User: How can an antibody cover a surface that mixes greasy side chains with charged ones and exposed backbone, without burying polar groups unpaired? The target is an MD-2-related lipid-recognition domain-containing protein from the repleta group.

Target: MSIYYWLIIVTLATPTWSEHTRVKSIECHSFDPENIHIRSCILKPVGRGVKDVYVVIKLPKEPVTNATVRLELKHRGYDKPVLYSFTVDACRFMSASNRNILANAFYKFLKFDVYTNLNHSCPFTGELIIDHLRFDKNFNFPVRMSLGNYKLMSYWYTYNVLRITIQLNFEITA

Starting Fv: VH: DVQLQESGPSLVKPSQTLSLTCSVTGDSITFEYWSWIRKFPGNRLEYMGFVDFDGGAYYNPSLKSRISITRDTSKNQYYLDLNSVTTEDTATYYCANLLIDYWGQGTLVTVSA VL: DIVLTQSPATLSVTPGNSVSLSCRASQSVYDNLHWYQQKSHESPRLLIKYASILESGIPSRFSGSGSGTDFTLSINSVETEDFGMYFCQQTDSDPLTFGGGTKLEIK

The predicted pose of the binder on its target:
């Protein structure tokens, strides 16, 4: 009998007030739909409190050798301040041993090396793929957040031009 | 309200190990990044390393052979061990949560024969 | 390692006047640059995060600007409580590094 089985039984059998991350929706947008096409951007329910993210974005024919990602974490709502932010050179991030700390926390937290083809440095070709990235009750969010509704905005640039936004909407509940 | 407090010796002899404790109250150390920073005479700050939310440790390469940062989640504490100290390790040592705004009060450690 | 060069090393100002402190990075850190204040016998205090975002509880006379390699901390109408050391710090690349500091002192 595995430790996971016992943890599941205890969770189901006891009324607890613990913080949970509930992913609510995902939104993708291309600013260059002729060359960068969003083929899939879906949040699929796969079990009680468990959802999988699928994103497939067709990249231009030419290999991508210059990419920058800006990420912002905010409360949902009008005119809310940025809580956490970072901007990284995606090529350098993937090849360097000295990564941005917050970016690395989110990379590890989301298990991007397992669930995406963003697991190597530039160049990137073909498609950007996120395949069944799972959100379940075992997530330990890498930063402390109060209860409420949030959005995680990512802005994807190639050659210093904004190409794609991916927005993940989620709630921190008791 | 999160509070961090350094504790440990104020005087250490050369070649010994400097061992410090950071006690965290008001939040669990199982979240975020928990770091050690030191301030030398002359106001130079040096980032020493951190322990992350899953217990992994990361060190400044200049210290990598001498430094260990660990944690004990049951005590809500994390620790600095700096081996083989010299007088150049004399500094005020801070624990801090570098992703946001919490710093300990700092503890002066003098390395002297 | 990313070197952060702060200038001037010392800045003397009469209270009521405004000042600007400079931080220059040896390579782009994007907006992963933060400003701290440290008064005598106190711990550092975060003022500005991510180049331009004012930390909660910090007076609005403080502001930050810049991106890439050139950053500025501005203090509009310096007050007597503002004297002390100011440090920039980058979180773009490990190891994290600090600038050498600017001492803000009464003229």

Model: It has to match both shape and chemistry. All structures and binding effects here are computed from models, not measured. H: and L: mark the antibody's heavy and light chains, target residues have no prefix, and numbering is sequential along each chain. Each mutant is compared with the reference, the best design so far.

User: What does L:D94S do?

Model: Predicted binding is stronger, and this mutant becomes the reference. The starting Fv has no reliable placement, whereas L:Ser94 in CDR-L3 rests against Asn98 and hydrogen-bonds to the Arg99 backbone. A small, neutral side chain may suit this target loop better than a carboxylate.

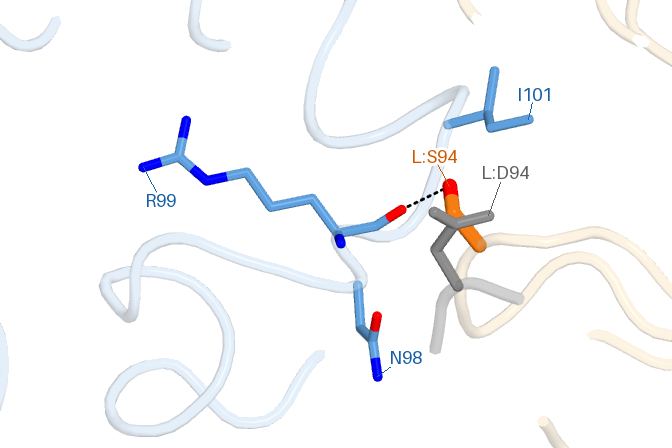
L:D94S is shown with Asn98, Arg99 and Ile101, with the old side chain gray, the new one orange and target residues blue. Throughout, dashed lines are the polar contacts of just the one model drawn; some don't hold up in repeat predictions, and the text doesn't count them.

User: And L:D31T?

Model: The predicted effect is negative, so the aspartate stays. In CDR-L1, L:Asp31 forms a salt bridge with Arg70 and a hydrogen bond to Thr87. With threonine, no dependable binding mode emerges, and losing the charge pair probably contributes.

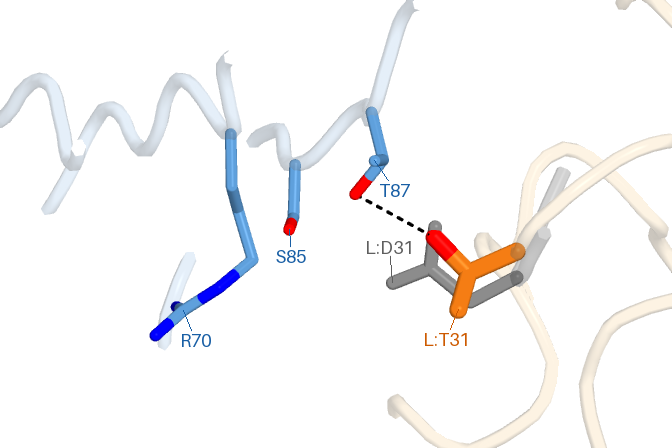
L:D31T is shown with target Arg70, Ser85 and Thr87.

User: What about H:F31V?

Model: Predicted binding is about the same, and the reference stands. H:Phe31 in CDR-H1 lies against Asn140, while valine only grazes Phe141 through Arg144. A new backbone hydrogen bond between H:Glu32 and Pro142 may offset the lost packing.

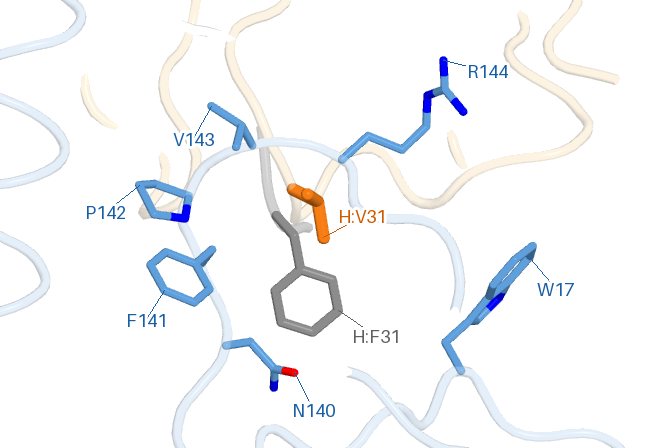
H:F31V appears with target Trp17 and Asn140 through Arg144.

User: How does L:T91S fare?

Model: It is a better predicted binder and is carried forward. Either residue at this CDR-L3 position hydrogen-bonds to Asn100 through its backbone, but H:Tyr47 now meets Ile101. Removing a methyl group may let the interface settle differently.

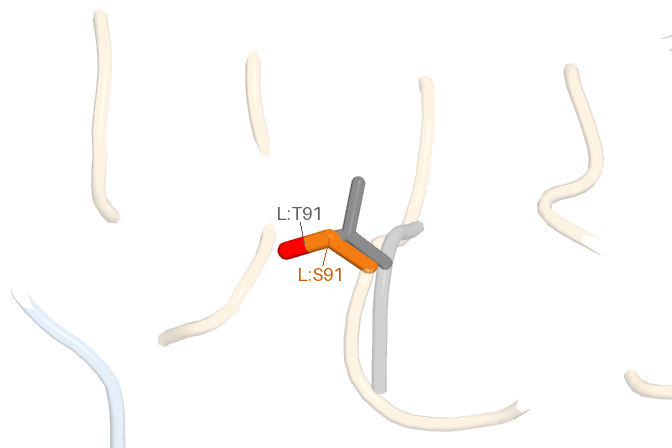
L:T91S is shown with no target residue near enough to draw.

User: What happens with H:E32Y and L:Y30F together?

Model: The modelled interaction gets stronger, and both changes are kept. H:Tyr32 in CDR-H1 contacts Val143 and Arg144 as glutamate does, without its hydrogen bond to the Arg144 backbone. L:Phe30 in CDR-L1 retains Thr87 and Val88 but leaves Asp89, and H:Leu98 loses Leu102. These losses do not explain the gain, and neither change can be credited alone.

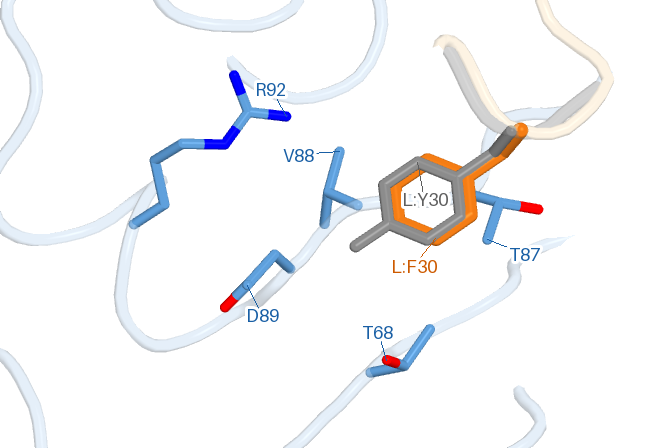
L:Y30F is drawn with target Thr87, Val88 and Asp89.

User: And H:S28K with L:S91I?

Model: Predicted binding is weaker, so neither is kept. In CDR-H1, H:Ser28 touches Trp17, while lysine finds no lasting partner. L:Ile91 preserves the backbone bond to Asn100. H:Phe31 gains contact with Pro142 through Arg144, but H:Val2 loses Arg144, and in CDR-H3, H:Leu98 loses Ile101 and H:Leu99 loses Tyr84. Either larger side chain could be disturbing the fit.

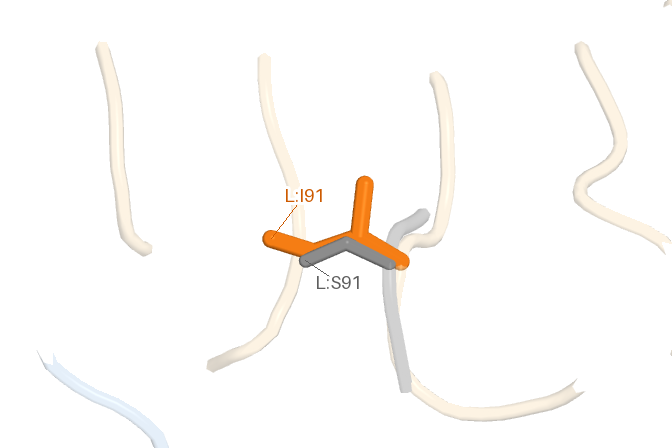
L:S91I appears with no target residue in drawing range.

User: What do H:Y33M and L:D92R do?

Model: This mutant is a far poorer predicted binder and is dropped. In the reference, H:Tyr33 of CDR-H1 sits on the helical residues Ile101 and Ala105, while L:Asp92 of CDR-L3 pairs with target Arg92 and bonds backbone to backbone with Asn100. The mutant cannot be placed reliably. Charge repulsion, loss of the aromatic ring, or both may be responsible.

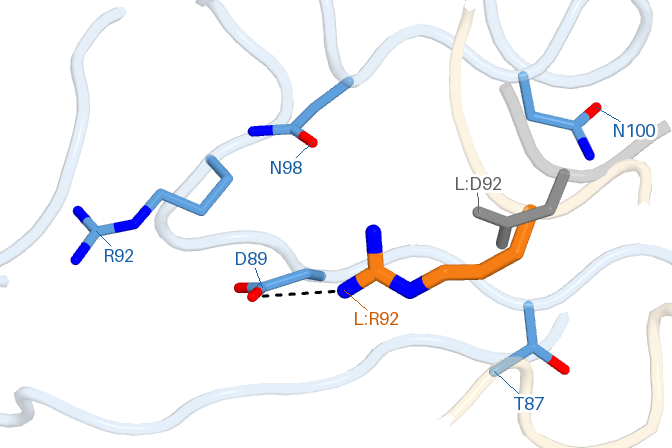
L:D92R is shown with target Thr87, Asp89, Arg92, Asn98 and Asn100.

User: What about L:D92N alone?

Model: The modelled interaction gets weaker, leaving the reference in place. Asparagine still bonds to Asn100 through its backbone but cannot form the salt bridge with target Arg92. L:Phe30 also loses Val88, and L:Asn32 loses its bond to the Thr87 backbone. The negative charge seems useful in this setting.

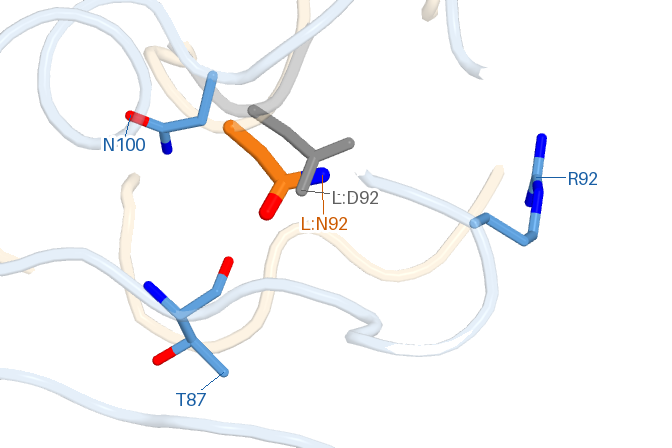
L:D92N is drawn with target Thr87, Arg92 and Asn100.

User: How does H:F31R compare?

Model: The predicted effect is roughly neutral, so it is not adopted. Arginine trades the ring's contact with Asn140 for packing against Trp17 and a salt bridge with Glu19. The cost of taking water away from those charges may cancel the benefit.

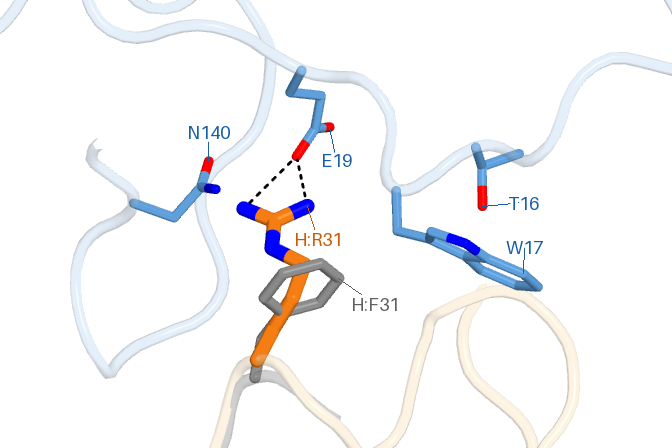
H:F31R appears with target Trp17, Glu19 and Asn140.

User: And L:V29I?

Model: Predicted binding hardly moves, and valine stays. Neither side chain at this CDR-L1 position consistently reaches the target, which fits the result.

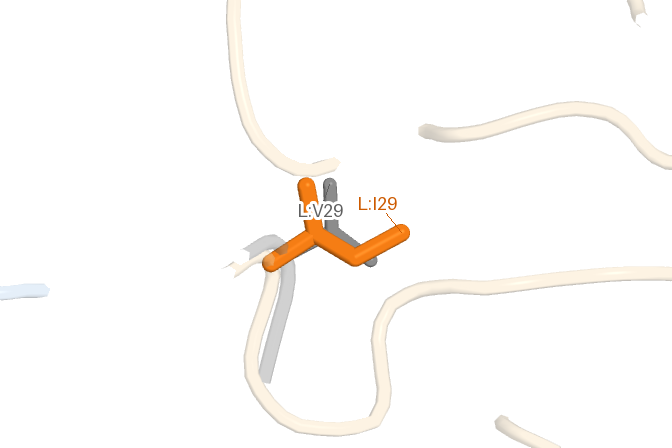
L:V29I is shown without target residues, as none is close enough.

User: What comes of combining L:D31Y, L:Y50M and L:D92E?

Model: Predicted binding is weaker, and none is kept. L:Tyr31 gives up the Arg70 salt bridge and finds no stable partner. L:Met50 in CDR-L2 still covers Tyr84 and Ser85 but lacks tyrosine's bond to the Ser85 backbone. L:Glu92 bonds to Thr87 instead of target Arg92 and Asn100. Contacts with Leu83, Ile101 and Arg144 also vanish elsewhere. The lost polar pairings probably matter, though no single change can be blamed.

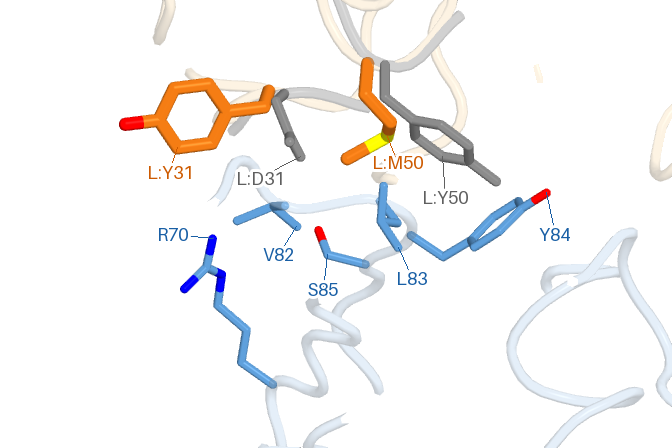
L:Y50M and L:D31Y appear with target Arg70 and Val82 through Ser85, with the old binder overlaid on the new pose.

User: What does L:N32Q do?

Model: The predicted effect is positive, giving a new reference. L:Asn32 in CDR-L1 bonds to the Thr87 backbone, whereas glutamine bonds to both the backbone and side chain of Ser85 and leans on Phe86. Its longer reach along this strand apparently outweighs losing the L:Phe30 contact with Val88 and the L:Asp92 salt bridge with target Arg92.

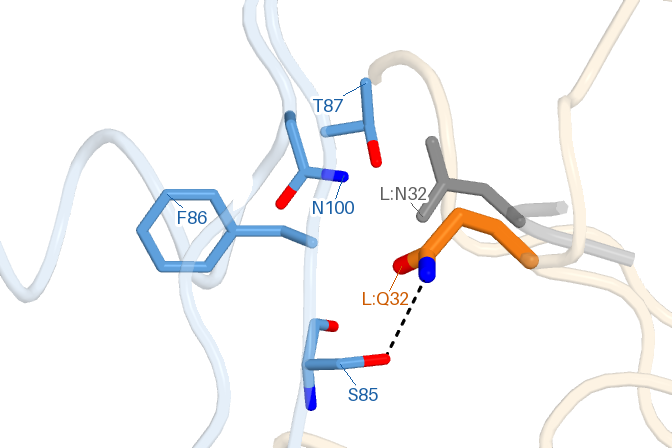
L:N32Q is drawn with target Ser85, Phe86, Thr87 and Asn100.

User: And H:F31R with L:I53V?

Model: The modelled interaction is essentially unchanged, so neither is adopted. H:Arg31 keeps the Asn140 contact, adds a hydrogen bond there, touches Trp17 and pairs with Glu19. In CDR-L2, L:Ile53 rests on Val82, which the shorter valine merely brushes. L:Lys49 gains packing with Leu83, while H:Asp54 loses its salt bridge with Lys108. Gains and losses may balance.

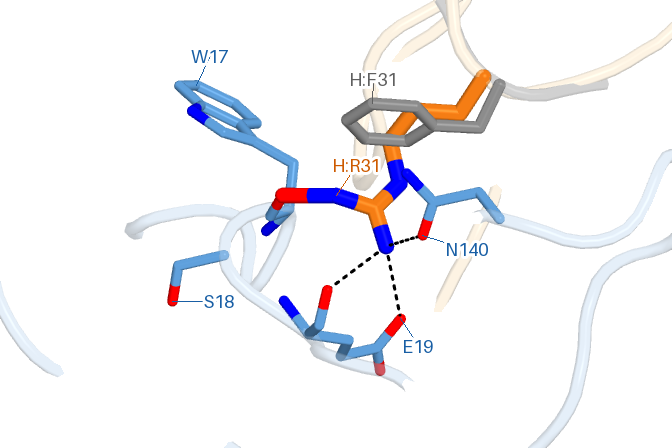
H:F31R is shown with target Trp17, Ser18, Glu19 and Asn140.

User: How about H:D27E?

Model: Predicted binding stays about level, and aspartate remains. Either acid at this CDR-H1 position forms a salt bridge with Arg144, so the extra length seems unimportant, even though H:Tyr32 gains contact with Pro142.

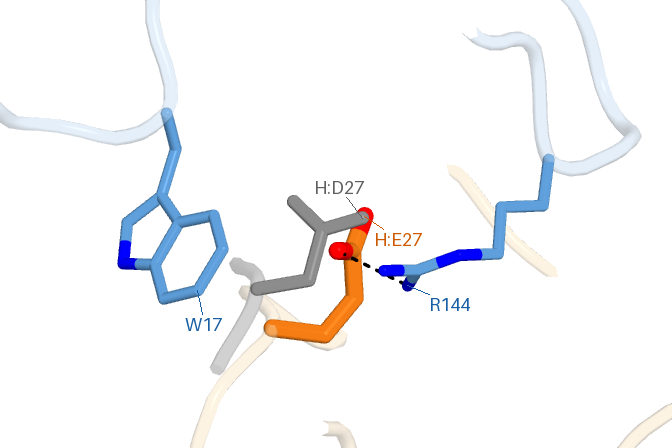
H:D27E appears with target Trp17 and Arg144.

User: What does L:Y50M do alone?

Model: It gives a poorer predicted binder, so tyrosine stays. Methionine spreads over Val82 and Leu83 as well as Tyr84 and Ser85, but loses the hydrogen bond to the Ser85 backbone. Broader greasy contact apparently cannot replace the ring and its hydroxyl on this strand.

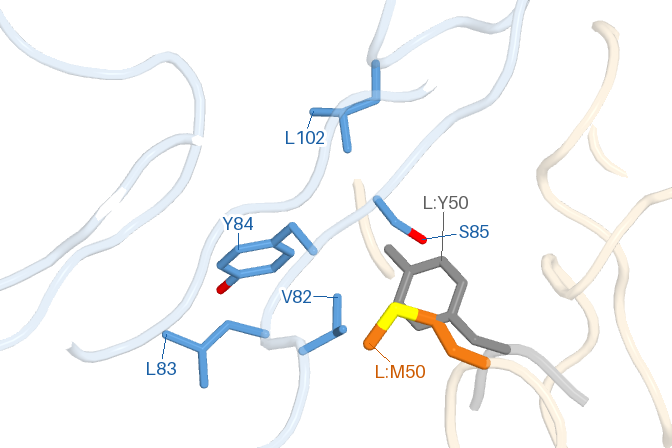
L:Y50M is drawn with target Val82 through Ser85 and Leu102.

User: What happens with H:F31R, H:Y32R and L:D92N together?

Model: The modelled interaction gets stronger, and all three are kept. H:Arg31 touches Trp17 as well as Asn140. H:Arg32 retains Val143 and Arg144, despite the latter's like charge, and adds Pro142, a salt bridge with Glu19 and a bond to the Phe141 backbone. H:Tyr33 gains a backbone bond with Pro142 and H:Phe53 meets Asn140 and Phe141, though H:Asp54 loses Lys108. L:Asn92 keeps a backbone bond to Asn100, and may cost less now that the target Arg92 salt bridge is already gone. The new heavy-chain contacts could explain the gain, but no change is isolated.

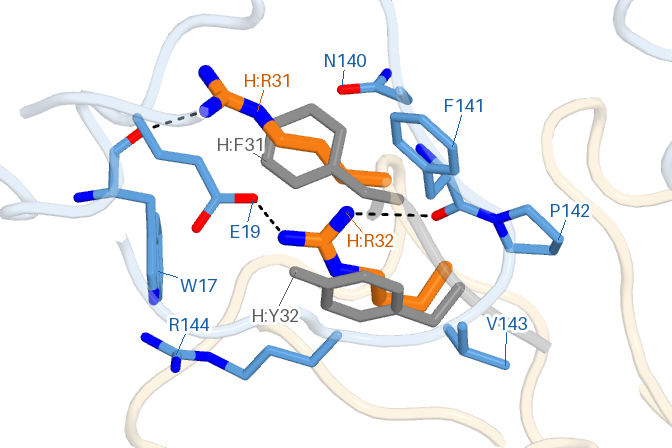
H:Y32R and H:F31R are shown with target Trp17, Glu19 and Asn140 through Arg144.

User: Which design is best overall?

Model: That last mutant, a far better predicted binder than the start, with a confidently modelled interface. It carries H:F31R, H:E32R, L:Y30F, L:N32Q, L:T91S, L:D92N and L:D94S.

Final Fv: VH: DVQLQESGPSLVKPSQTLSLTCSVTGDSITRRYWSWIRKFPGNRLEYMGFVDFDGGAYYNPSLKSRISITRDTSKNQYYLDLNSVTTEDTATYYCANLLIDYWGQGTLVTVSA VL: DIVLTQSPATLSVTPGNSVSLSCRASQSVFDQLHWYQQKSHESPRLLIKYASILESGIPSRFSGSGSGTDFTLSINSVETEDFGMYFCQQSNSSPLTFGGGTKLEIK

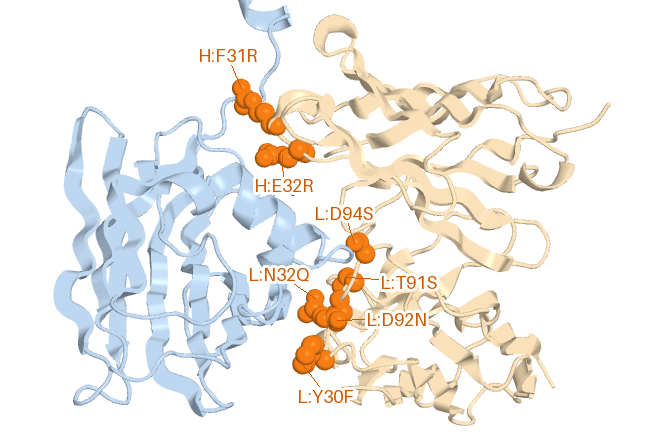
The whole complex shows the target in pale blue, the binder in pale orange and the changed side chains as orange spheres.

User: So what does this target want from a binder?

Model: The predictions favor a greasy center with polar partners around it. H:Phe50, H:Leu98, H:Leu99 and L:Leu96 surround Ile101, while aromatic H:Tyr33 and H:Phe53 cover Ala105, Phe109 and Pro142. Along the Leu83 to Ser85 strand, they favor side chains that hydrogen-bond to backbone: L:Gln32, L:Lys49 and L:Tyr50. Small L:Ser91 and L:Ser94 suit the Asn98 to Asn100 loop. Opposite charges complete the interface, with L:Asp31 at Arg70, H:Asp52 at Lys108, H:Asp27 or glutamate at Arg144, and H:Arg32 at Glu19. Position H:31 is tolerant.

The predictions argue against removing the acid at L:31 or putting methionine at L:50. Less certainly, since they come from combined changes, they disfavor lysine at H:28, methionine at H:33, bulk at L:91 and arginine at L:92. Whether L:92 needs its negative charge appears to depend on the surrounding design.